# Reading a nanobody interface on the NO VEIN C-terminal domain, change by change

The target is a Protein NO VEIN C-terminal domain-containing protein from Actinomycetes, and the sequence here may cover just one domain of it. The binder is a 118-residue nanobody.

Target sequence: MANSEVERIAIEYVMALERAAGRRPEDVHLQGEPYDIASPPRKIEVKAFGGSARGAAIPLEDRQFQAAREDPDNYYVYVVDNVAREQNATEIRVLHGRALQDLLDRARPHITYWPTFRTGDYDRINHGID

Starting nanobody: DVQLVESGGGLVQPGGSLRLSCVASGFDFSDYLMGWVRQAPGKGLEWVSEILRSGFTVYADSVKGRFAISRDNAKNTLYLQMNRLKPEDTAVYYCARGETLSYGYDYAGQGTQVTVSS

Backbone model:
């Protein structure tokens, strides 16, 4: 099962559970928000795993990390694992409040540099190793 | 045109069972989440259950363990198996369609009456 399909299934399932809980969720990930689902008052980031999330890294983009710090009362991370299995194996663990902030306190940033090989540079640079 | 046609309602005694069907047309059934909502006499709409594109199901607490939602994408049909029916299950039951990334349902059928009475 592809990672994108795992994420889709998990987001749709969280949406359904939020509706069942009596909240009014909306998928907002394409609206530039640093979370996947607006389910007032909850701001929900979904972290989906085809297999177990036990001991797994839970990566957060910088914007997500900052949003979770800025609004600790309303920012939630729903960890949905075993999605590639049957629904009865799928589990959701909800990180928020103190539990989430403690996890974020232990987080270490991973920095990557993404320079663009601009077309002008590309055209100017000799190819070959000689 | 989107059409949702419910059937299978009727009069049943407490403890009985009914199976509702909803035949869908006018859209790609497999692309949508489907659900059941009901309206008891003099009351507002109450959400009952939904089934996602993935086949995952969710139920209202009042029906969990007694009702089973299912879908047959090849037949464009949604089902609700209702067991151990109670008088409080009496309602018009509506088949509803929703987009998975949106709040709420966008189409509903005309409904089918379920009456649970001794």
């Amino acid at each position: 099962m592809a990672n994108s399909e795992v994420e889709r299934i998990a987001i749709e399932y969280v949406m359904a559970l939020e509706r069942a809980a009596g909240r009014r969720p909306e998928d907002v990930h394409l609206q530039g928000e640093p979370y996947d689902i607006a389910s007032p008052p909850r701001k929900i980031e979904v972290k989906a795993f085809g297999g177990s999330a036990r001991g797994a890294a839970i990566p957060l983009e910088d914007r997500q990390f900052q949003a979770a710090r800025e609004d600790p009362d309303n920012y939630y991370v729903y960890v949905v694992d075993n999605v590639a299995r049957e629904q009865n194996a799928t589990e959701i663990r909800v990180l928020h409040g103190r539990a989430l902030q403690d996890l974020l306190d232990r987080a270490r940033p991973h920095i990557t540099y993404w320079p663009t090989f601009r077309t002008g540079d590309y055209d100017r640079i000799n190819h070959g190793i000689d | 045109d989107v059409q949702l046609v419910e059937s299978g309602g009727g009069l049943v005694q407490p403890g009985g069972s009914l199976r509702l069907s909803c035949v869908a047309s006018g859209f790609d059934f497999s692309d949508y989440l489907m659900g059941w909502v009901r309206q008891a006499p003099g009351k507002g709409l109450e959400w009952v259950s939904e089934i996602l594109r993935s086949g995952f199901t969710v139920y209202a607490d009042s029906v969990k363990g007694r009702f089973a939602i299912s879908r047959d994408n090849a037949k464009n049909t949604l089902y609700l198996q209702m067991n151990r029916l109670k008088p409080e299950d009496t309602a018009v039951y509506y088949c509803a369609r929703g987009e998975t990334l949106s709040y709420g349902y966008d189409y509903a059928g005309q409904g089918t009456q379920v009456t649970v009475s001794s």

The site centers on a target helix running through R8 to A20, where the hydrophobic I9, Y13, A16 and L17 sit alongside the charged R8, E12 and R19. A target loop carrying R24, P25, E26 and D27 extends the surface, as do Q87 and T90.

All structures and binding effects here are computed, not measured. Numbering is sequential along each chain and follows no antibody scheme. Each variant makes one change to the parent, the best nanobody so far, and is compared with it.

## L33R

Could L33R boost the nanobody's affinity for the target? Prediction: No, it likely reduces binding sharply.

Binder L33, in the first binding loop (CDR1), only grazes target R19. With arginine there, no reliable complex emerges, perhaps because the two positive charges repel. The parent keeps leucine.

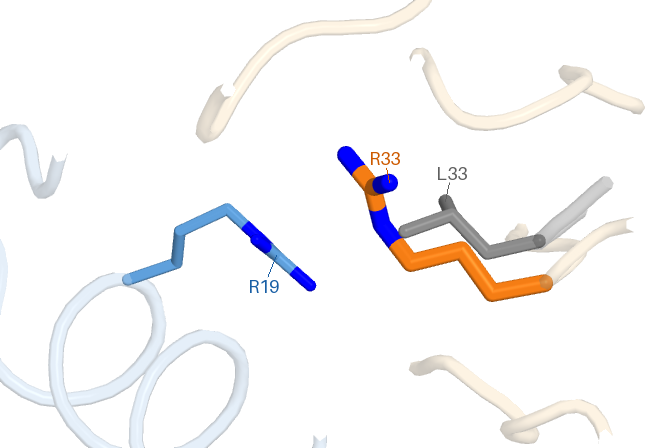
L33R beside target R19, with the old side chain in gray, the new one in orange and the target residue in blue. Each close-up shows one of several predicted models, with close polar atoms joined by dashes; the text counts only contacts that most of the models share.

## R53K

Does the R53K variant hold on to the target more tightly? Prediction: Seemingly not; its grip loosens greatly.

Binder R53, in CDR2, forms a salt bridge with target E12 despite lying near the positive target R8. Lysine keeps the charge, yet leaves the nanobody's placement uncertain. Arginine's longer reach and broad hydrogen-bonding tip may matter, and R53 stays.

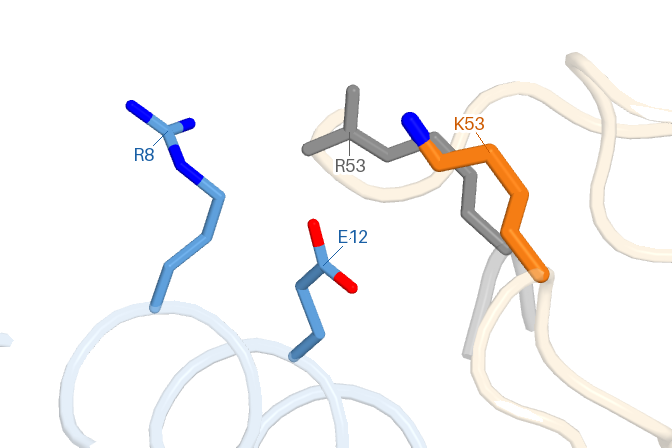
R53K with target R8 and E12.

## F56M

Could F56M give the binder a tighter hold? Prediction: No, a looser hold.

Binder F56, also in CDR2, nestles against target I9, Y13, Q87 and T90. Methionine reaches only I9 and Y13, and the backbone hydrogen bond linking binder T57 to target Q87 disappears. A slim, flexible chain probably spans this patch less well than a ring, so phenylalanine remains.

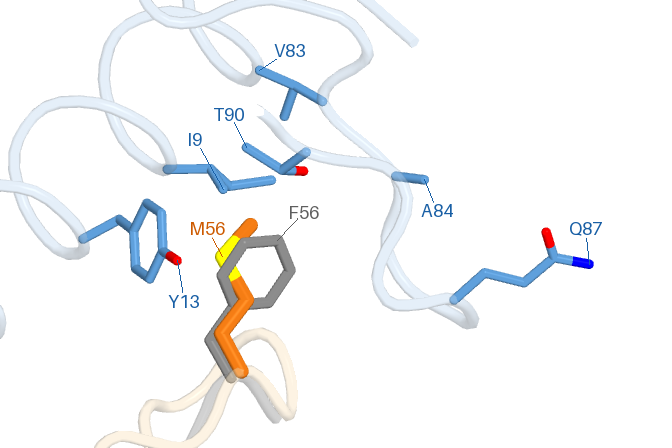
F56M among target I9, Y13, Q87 and T90.

## L101R

Hypothetically, would L101R make this nanobody worse at binding or better? Prediction: Better.

Binder L101, in CDR3, rests against target D27, pairing a greasy side chain with an acid. Arginine preserves the packing and adds a salt bridge and a backbone-to-backbone hydrogen bond with D27. Either could account for the gain. L101R joins the parent.

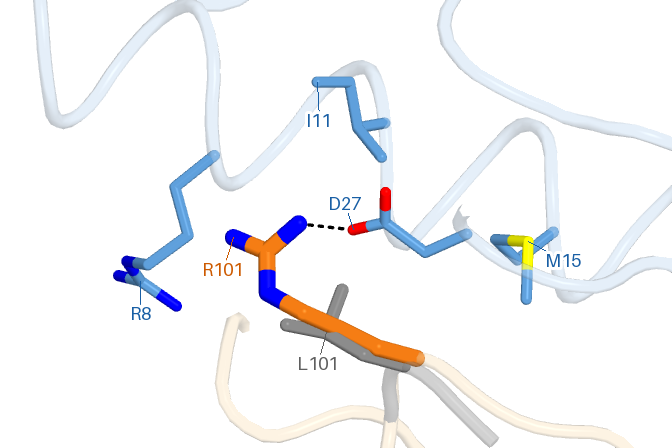
L101R with target R8, I11, M15 and D27.

## T100S

Is T100S likely to make the binder stickier? Prediction: No, binding is likely about the same.

Binder T100 touches target E12 and hydrogen-bonds to it. The smaller serine keeps the touch without the bond, while binder V58 slips off target A16. Those lost interactions appear to contribute little. The parent retains threonine.

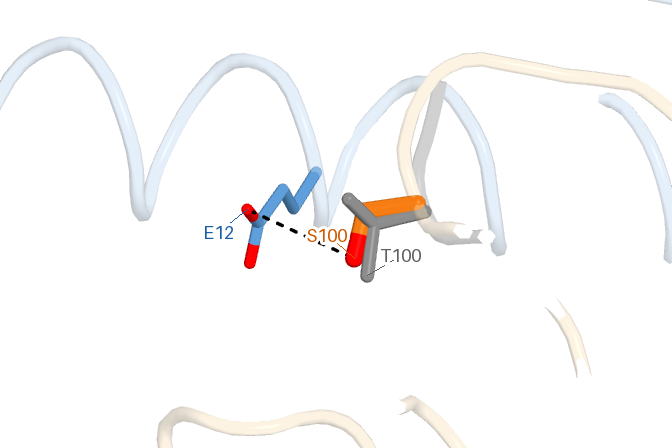
T100S beside target E12.

## S102I

Would the S102I variant outcompete the parent for the target? Prediction: No, plausibly it would lose.

Serine and isoleucine at this CDR3 position both merely brush target M15, R19 and P25, so the contacts do not explain the drop. A bulky, branched residue might suit the loop's shape less well. Serine stays.

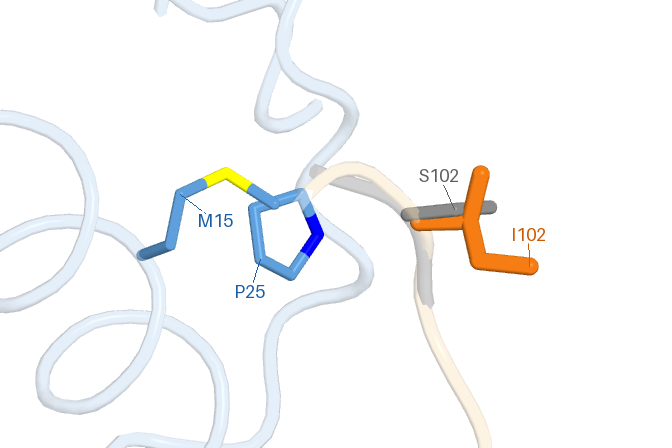
S102I near target M15 and P25.

## F56L

Could F56L boost affinity for the target? Prediction: No, it likely cuts binding substantially.

Of the ring's target partners, I9, Y13, Q87 and T90, leucine retains only Y13. The backbone hydrogen bonds from binder T57 to target Q87 and from binder R101 to target D27 also go. Being hydrophobic seems insufficient here, and the change is dropped.

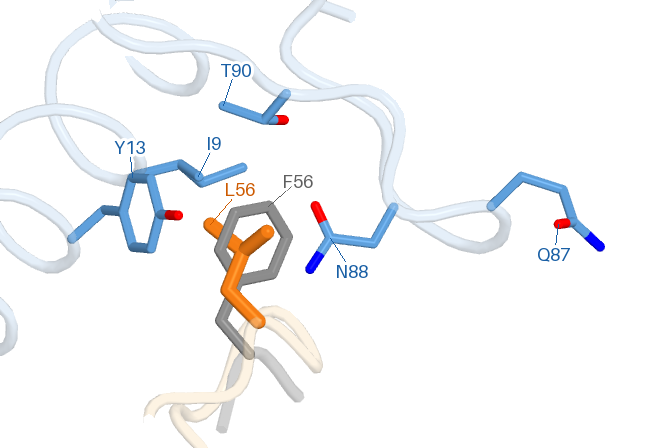
F56L among target I9, Y13, Q87, N88 and T90.

## R53K on the L101R parent

With R101 in place, does the R53K variant hold on more tightly? Prediction: Seemingly not; its grip is far looser.

Where binder R53 makes a salt bridge to target E12, lysine scarcely reaches that acid. This supports the idea that the charge must be delivered with the right geometry. The parent keeps arginine.

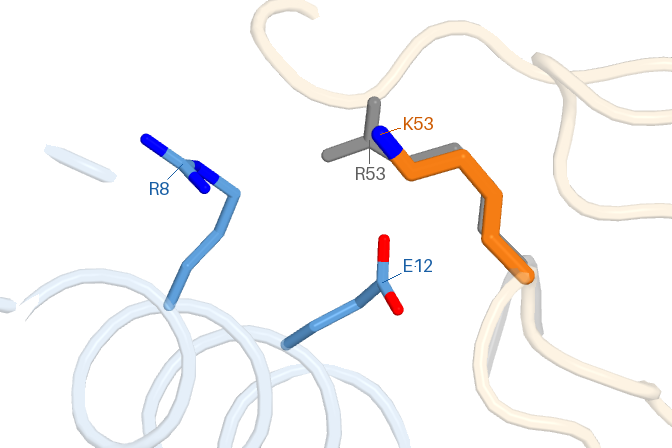
R53K shown against target R8 and E12.

## Y103E

Could Y103E tighten the binder's hold? Prediction: No, it loosens the hold.

In this parent, Y103 of CDR3 lies against target R19 and R24 and shares a backbone hydrogen bond with target P25. Glutamate might look like a match for those arginines, but it makes no lasting contact.

Binder T57 gains a hydrogen bond to target Q87, while binder V58 leaves target A16 and binder R101 loses its backbone bond to target D27. The ring may help seat the whole loop, and it is retained.

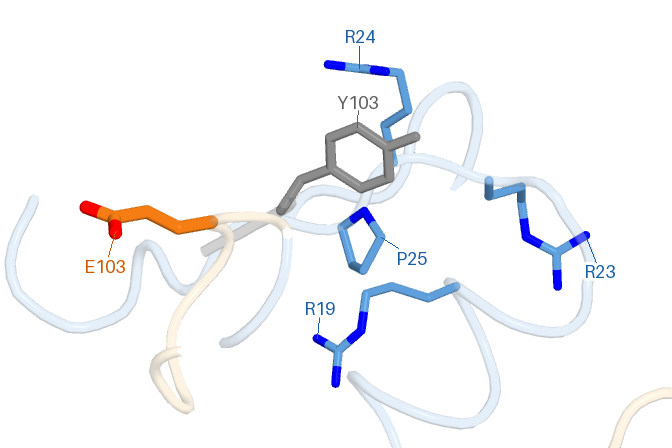
Y103E with target R19, R23, R24 and P25.

## E50Q

Hypothetically, would E50Q make binding worse or better? Prediction: Much worse.

Binder E50, at the base of CDR2, forms a salt bridge with target R19. Glutamine has nearly the same shape but no charge, and the variant finds no dependable binding position. That points to the charge as the important feature. E50 stays.

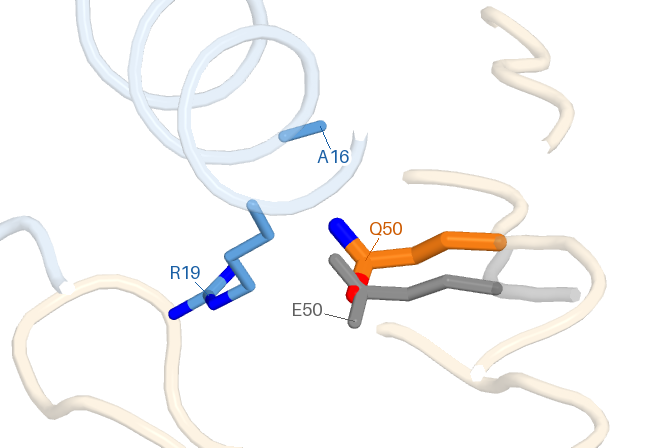
E50Q near target A16 and R19.

## R101G

Is R101G likely to make the binder stickier? Prediction: No, it is likely about as sticky as before.

Glycine gives up arginine's packing and salt bridge with target D27 but keeps the backbone-to-backbone bond. Binder S102 also gains a backbone hydrogen bond to target R19, which may compensate. Since arginine and glycine share the D27 backbone bond that leucine lacks, backbone placement may matter more here than charge. R101 is carried forward.

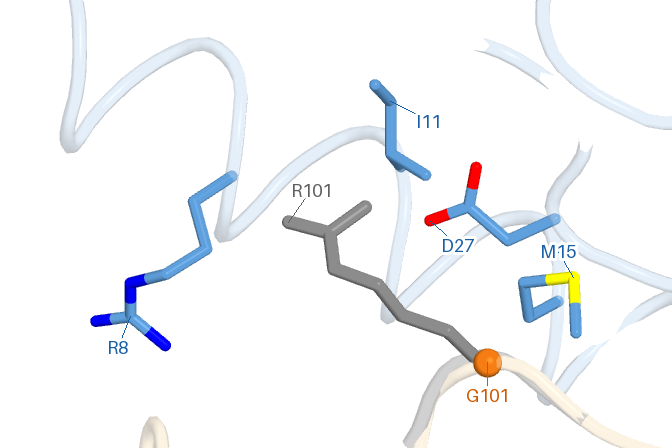
R101G with target R8, I11, M15 and D27.

## F56V

Would the F56V variant outcompete the parent? Prediction: No, plausibly it would lose by a wide margin.

With valine at binder position 56, no convincing complex is modelled. This short, branched side chain presumably cannot stretch from target I9 and Y13 across to Q87 and T90 as the ring does. The parent is unchanged.

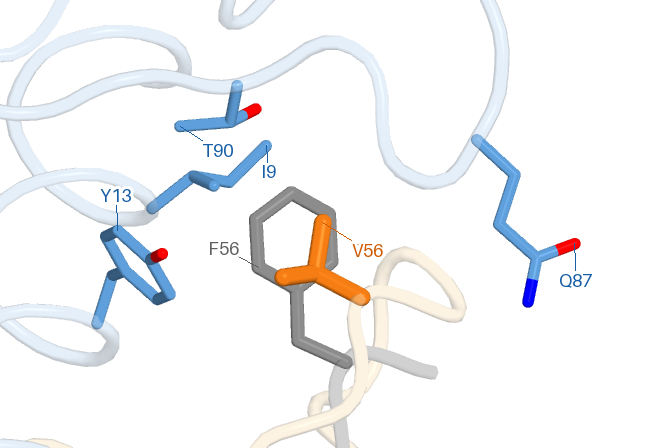
F56V among target I9, Y13, Q87 and T90.

## L33Y

Could L33Y boost the nanobody's affinity? Prediction: Yes, it likely boosts binding.

Tyrosine turns leucine's glancing contact with target R19 into packing and a hydrogen bond. Binder S102 gains a backbone bond to the same arginine, and binder Y103 reaches target E26, although binder V58 and T100 lose touch with target A16 and E12, respectively.

An uncharged ring with a hydroxyl plausibly suits R19 better than a short leucine or another arginine. L33Y joins L101R in the parent.

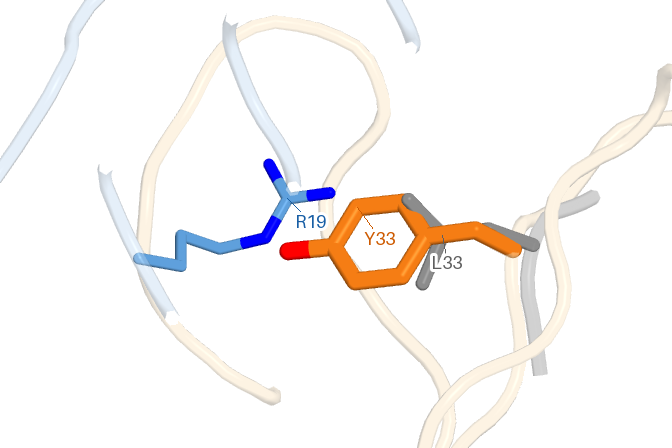
L33Y beside target R19.

## Y103G

Does the Y103G variant hold on more tightly? Prediction: Seemingly not; its grip loosens.

Binder Y103 now covers target R19, R24, P25 and E26, whereas glycine only skims M15, R19 and P25. Binder R101 loses its packing and salt bridge with target D27, and binder S102 its backbone bond to target R19. As with glutamate, removing the ring seems to unsettle its neighbors. Tyrosine stays.

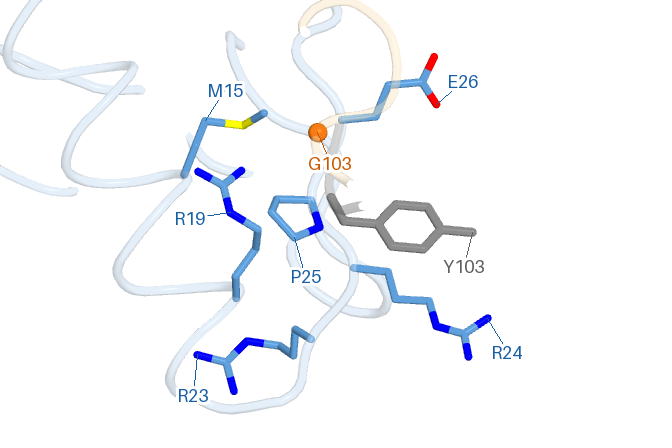
Y103G with target M15, R19, R24, P25 and E26.

## R53Y

Could R53Y give the binder a tighter hold? Prediction: No, a far looser one.

Tyrosine removes the binder's positive charge near target R8, but it cannot form a salt bridge with target E12, and no trustworthy bound arrangement results. The bridge appears to be worth more than any relief from repulsion. R53 remains.

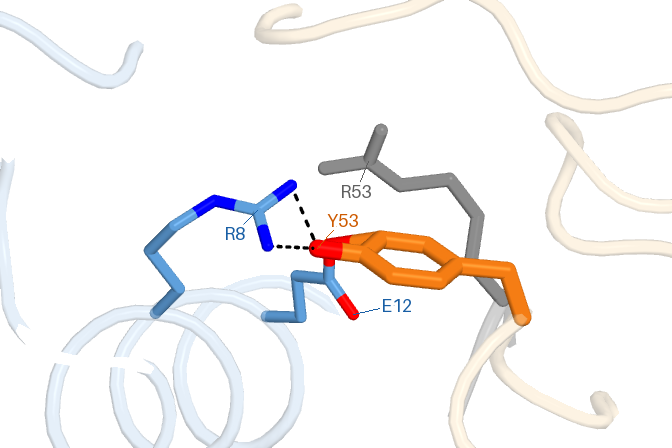
R53Y with target R8 and E12.

## T100R

Hypothetically, would T100R make this binder worse or better at binding? Prediction: Better.

In this parent, binder T100 has no persistent contact with the target, and neither does the arginine replacing it. The contacts leave the gain unexplained, though longer-range attraction to acidic target residues is one possibility. T100R is carried forward with L33Y and L101R.

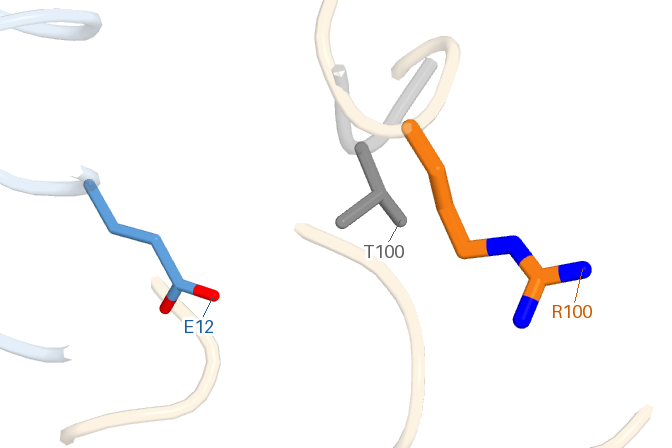
T100R near target E12.

## F56L on the L33Y, T100R and L101R parent

Is F56L likely to make this parent stickier? Prediction: No, likely far less sticky.

Leucine again touches target Y13 while giving up I9, Q87 and T90. Binder T57 loses its backbone bond to target Q87, and binder Y103 comes away from target E26. Gains elsewhere apparently cannot replace the ring, so F56 is kept.

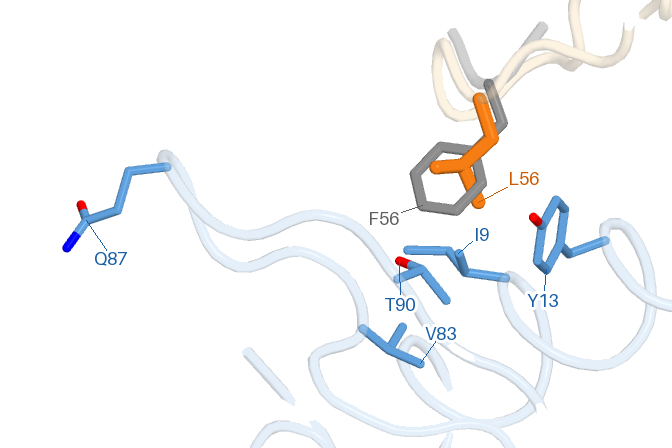
F56L among target I9, Y13, V83, Q87 and T90.

## E50W

Would the E50W variant outcompete the parent? Prediction: No, plausibly it would lose heavily.

Tryptophan removes the binder's salt bridge to target R19, and the nanobody can no longer be placed with confidence. Bulk may add to the problem, but the similar result with glutamine suggests that losing the charge is enough. Glutamate stays.

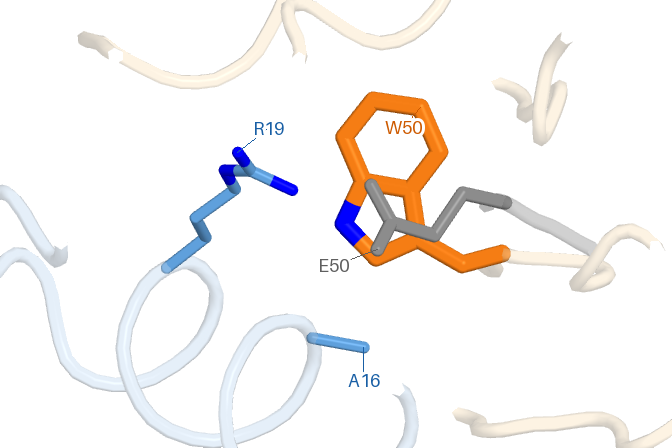
E50W near target A16 and R19.

## L33Y, T100R and L101R together

The best design in the series carries L33Y, T100R and L101R. It is predicted to bind far better than the starting nanobody, and its interface is modelled with confidence. In that complex, binder Y33 still rests on target R19, though without the earlier hydrogen bond, and binder S102 hydrogen-bonds to target R19 and E26.

Final nanobody: DVQLVESGGGLVQPGGSLRLSCVASGFDFSDYYMGWVRQAPGKGLEWVSEILRSGFTVYADSVKGRFAISRDNAKNTLYLQMNRLKPEDTAVYYCARGERRSYGYDYAGQGTQVTVSS

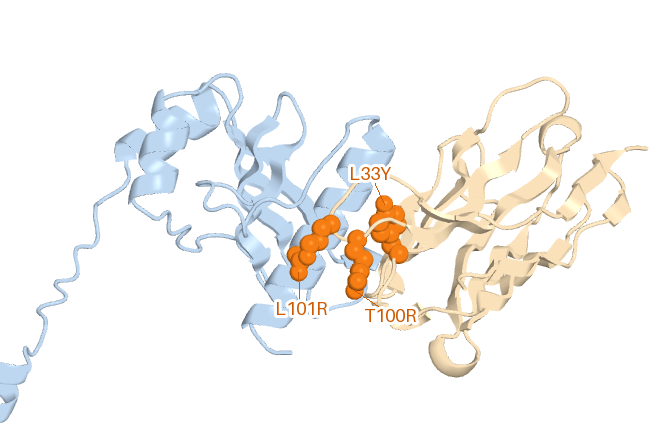
The final complex, with the target in pale blue, the binder in pale orange and the side chains that differ from the start as orange spheres.

## What this target wants from a binder

The predictions favor well-fitted charge partners for the target helix: glutamate at binder position 50 for target R19, and arginine at 53 for target E12. They also favor phenylalanine at 56, spanning target I9, Y13, Q87 and T90. Every replacement tried at these positions lowers predicted binding, including the conservative-looking E50Q, R53K and F56L.

Around target R19 and the adjoining loop, they favor tyrosines at binder positions 33 and 103, and serine over isoleucine at 102. Binder position 101 does about equally well with arginine or glycine, both of which pair their backbone with target D27. Arginine is preferred at 100, for reasons the contacts do not reveal.

The modelled results argue against a positive charge at binder position 33, a neutral residue at 50, lysine or tyrosine at 53, and removing the aromatic ring at 56 or 103.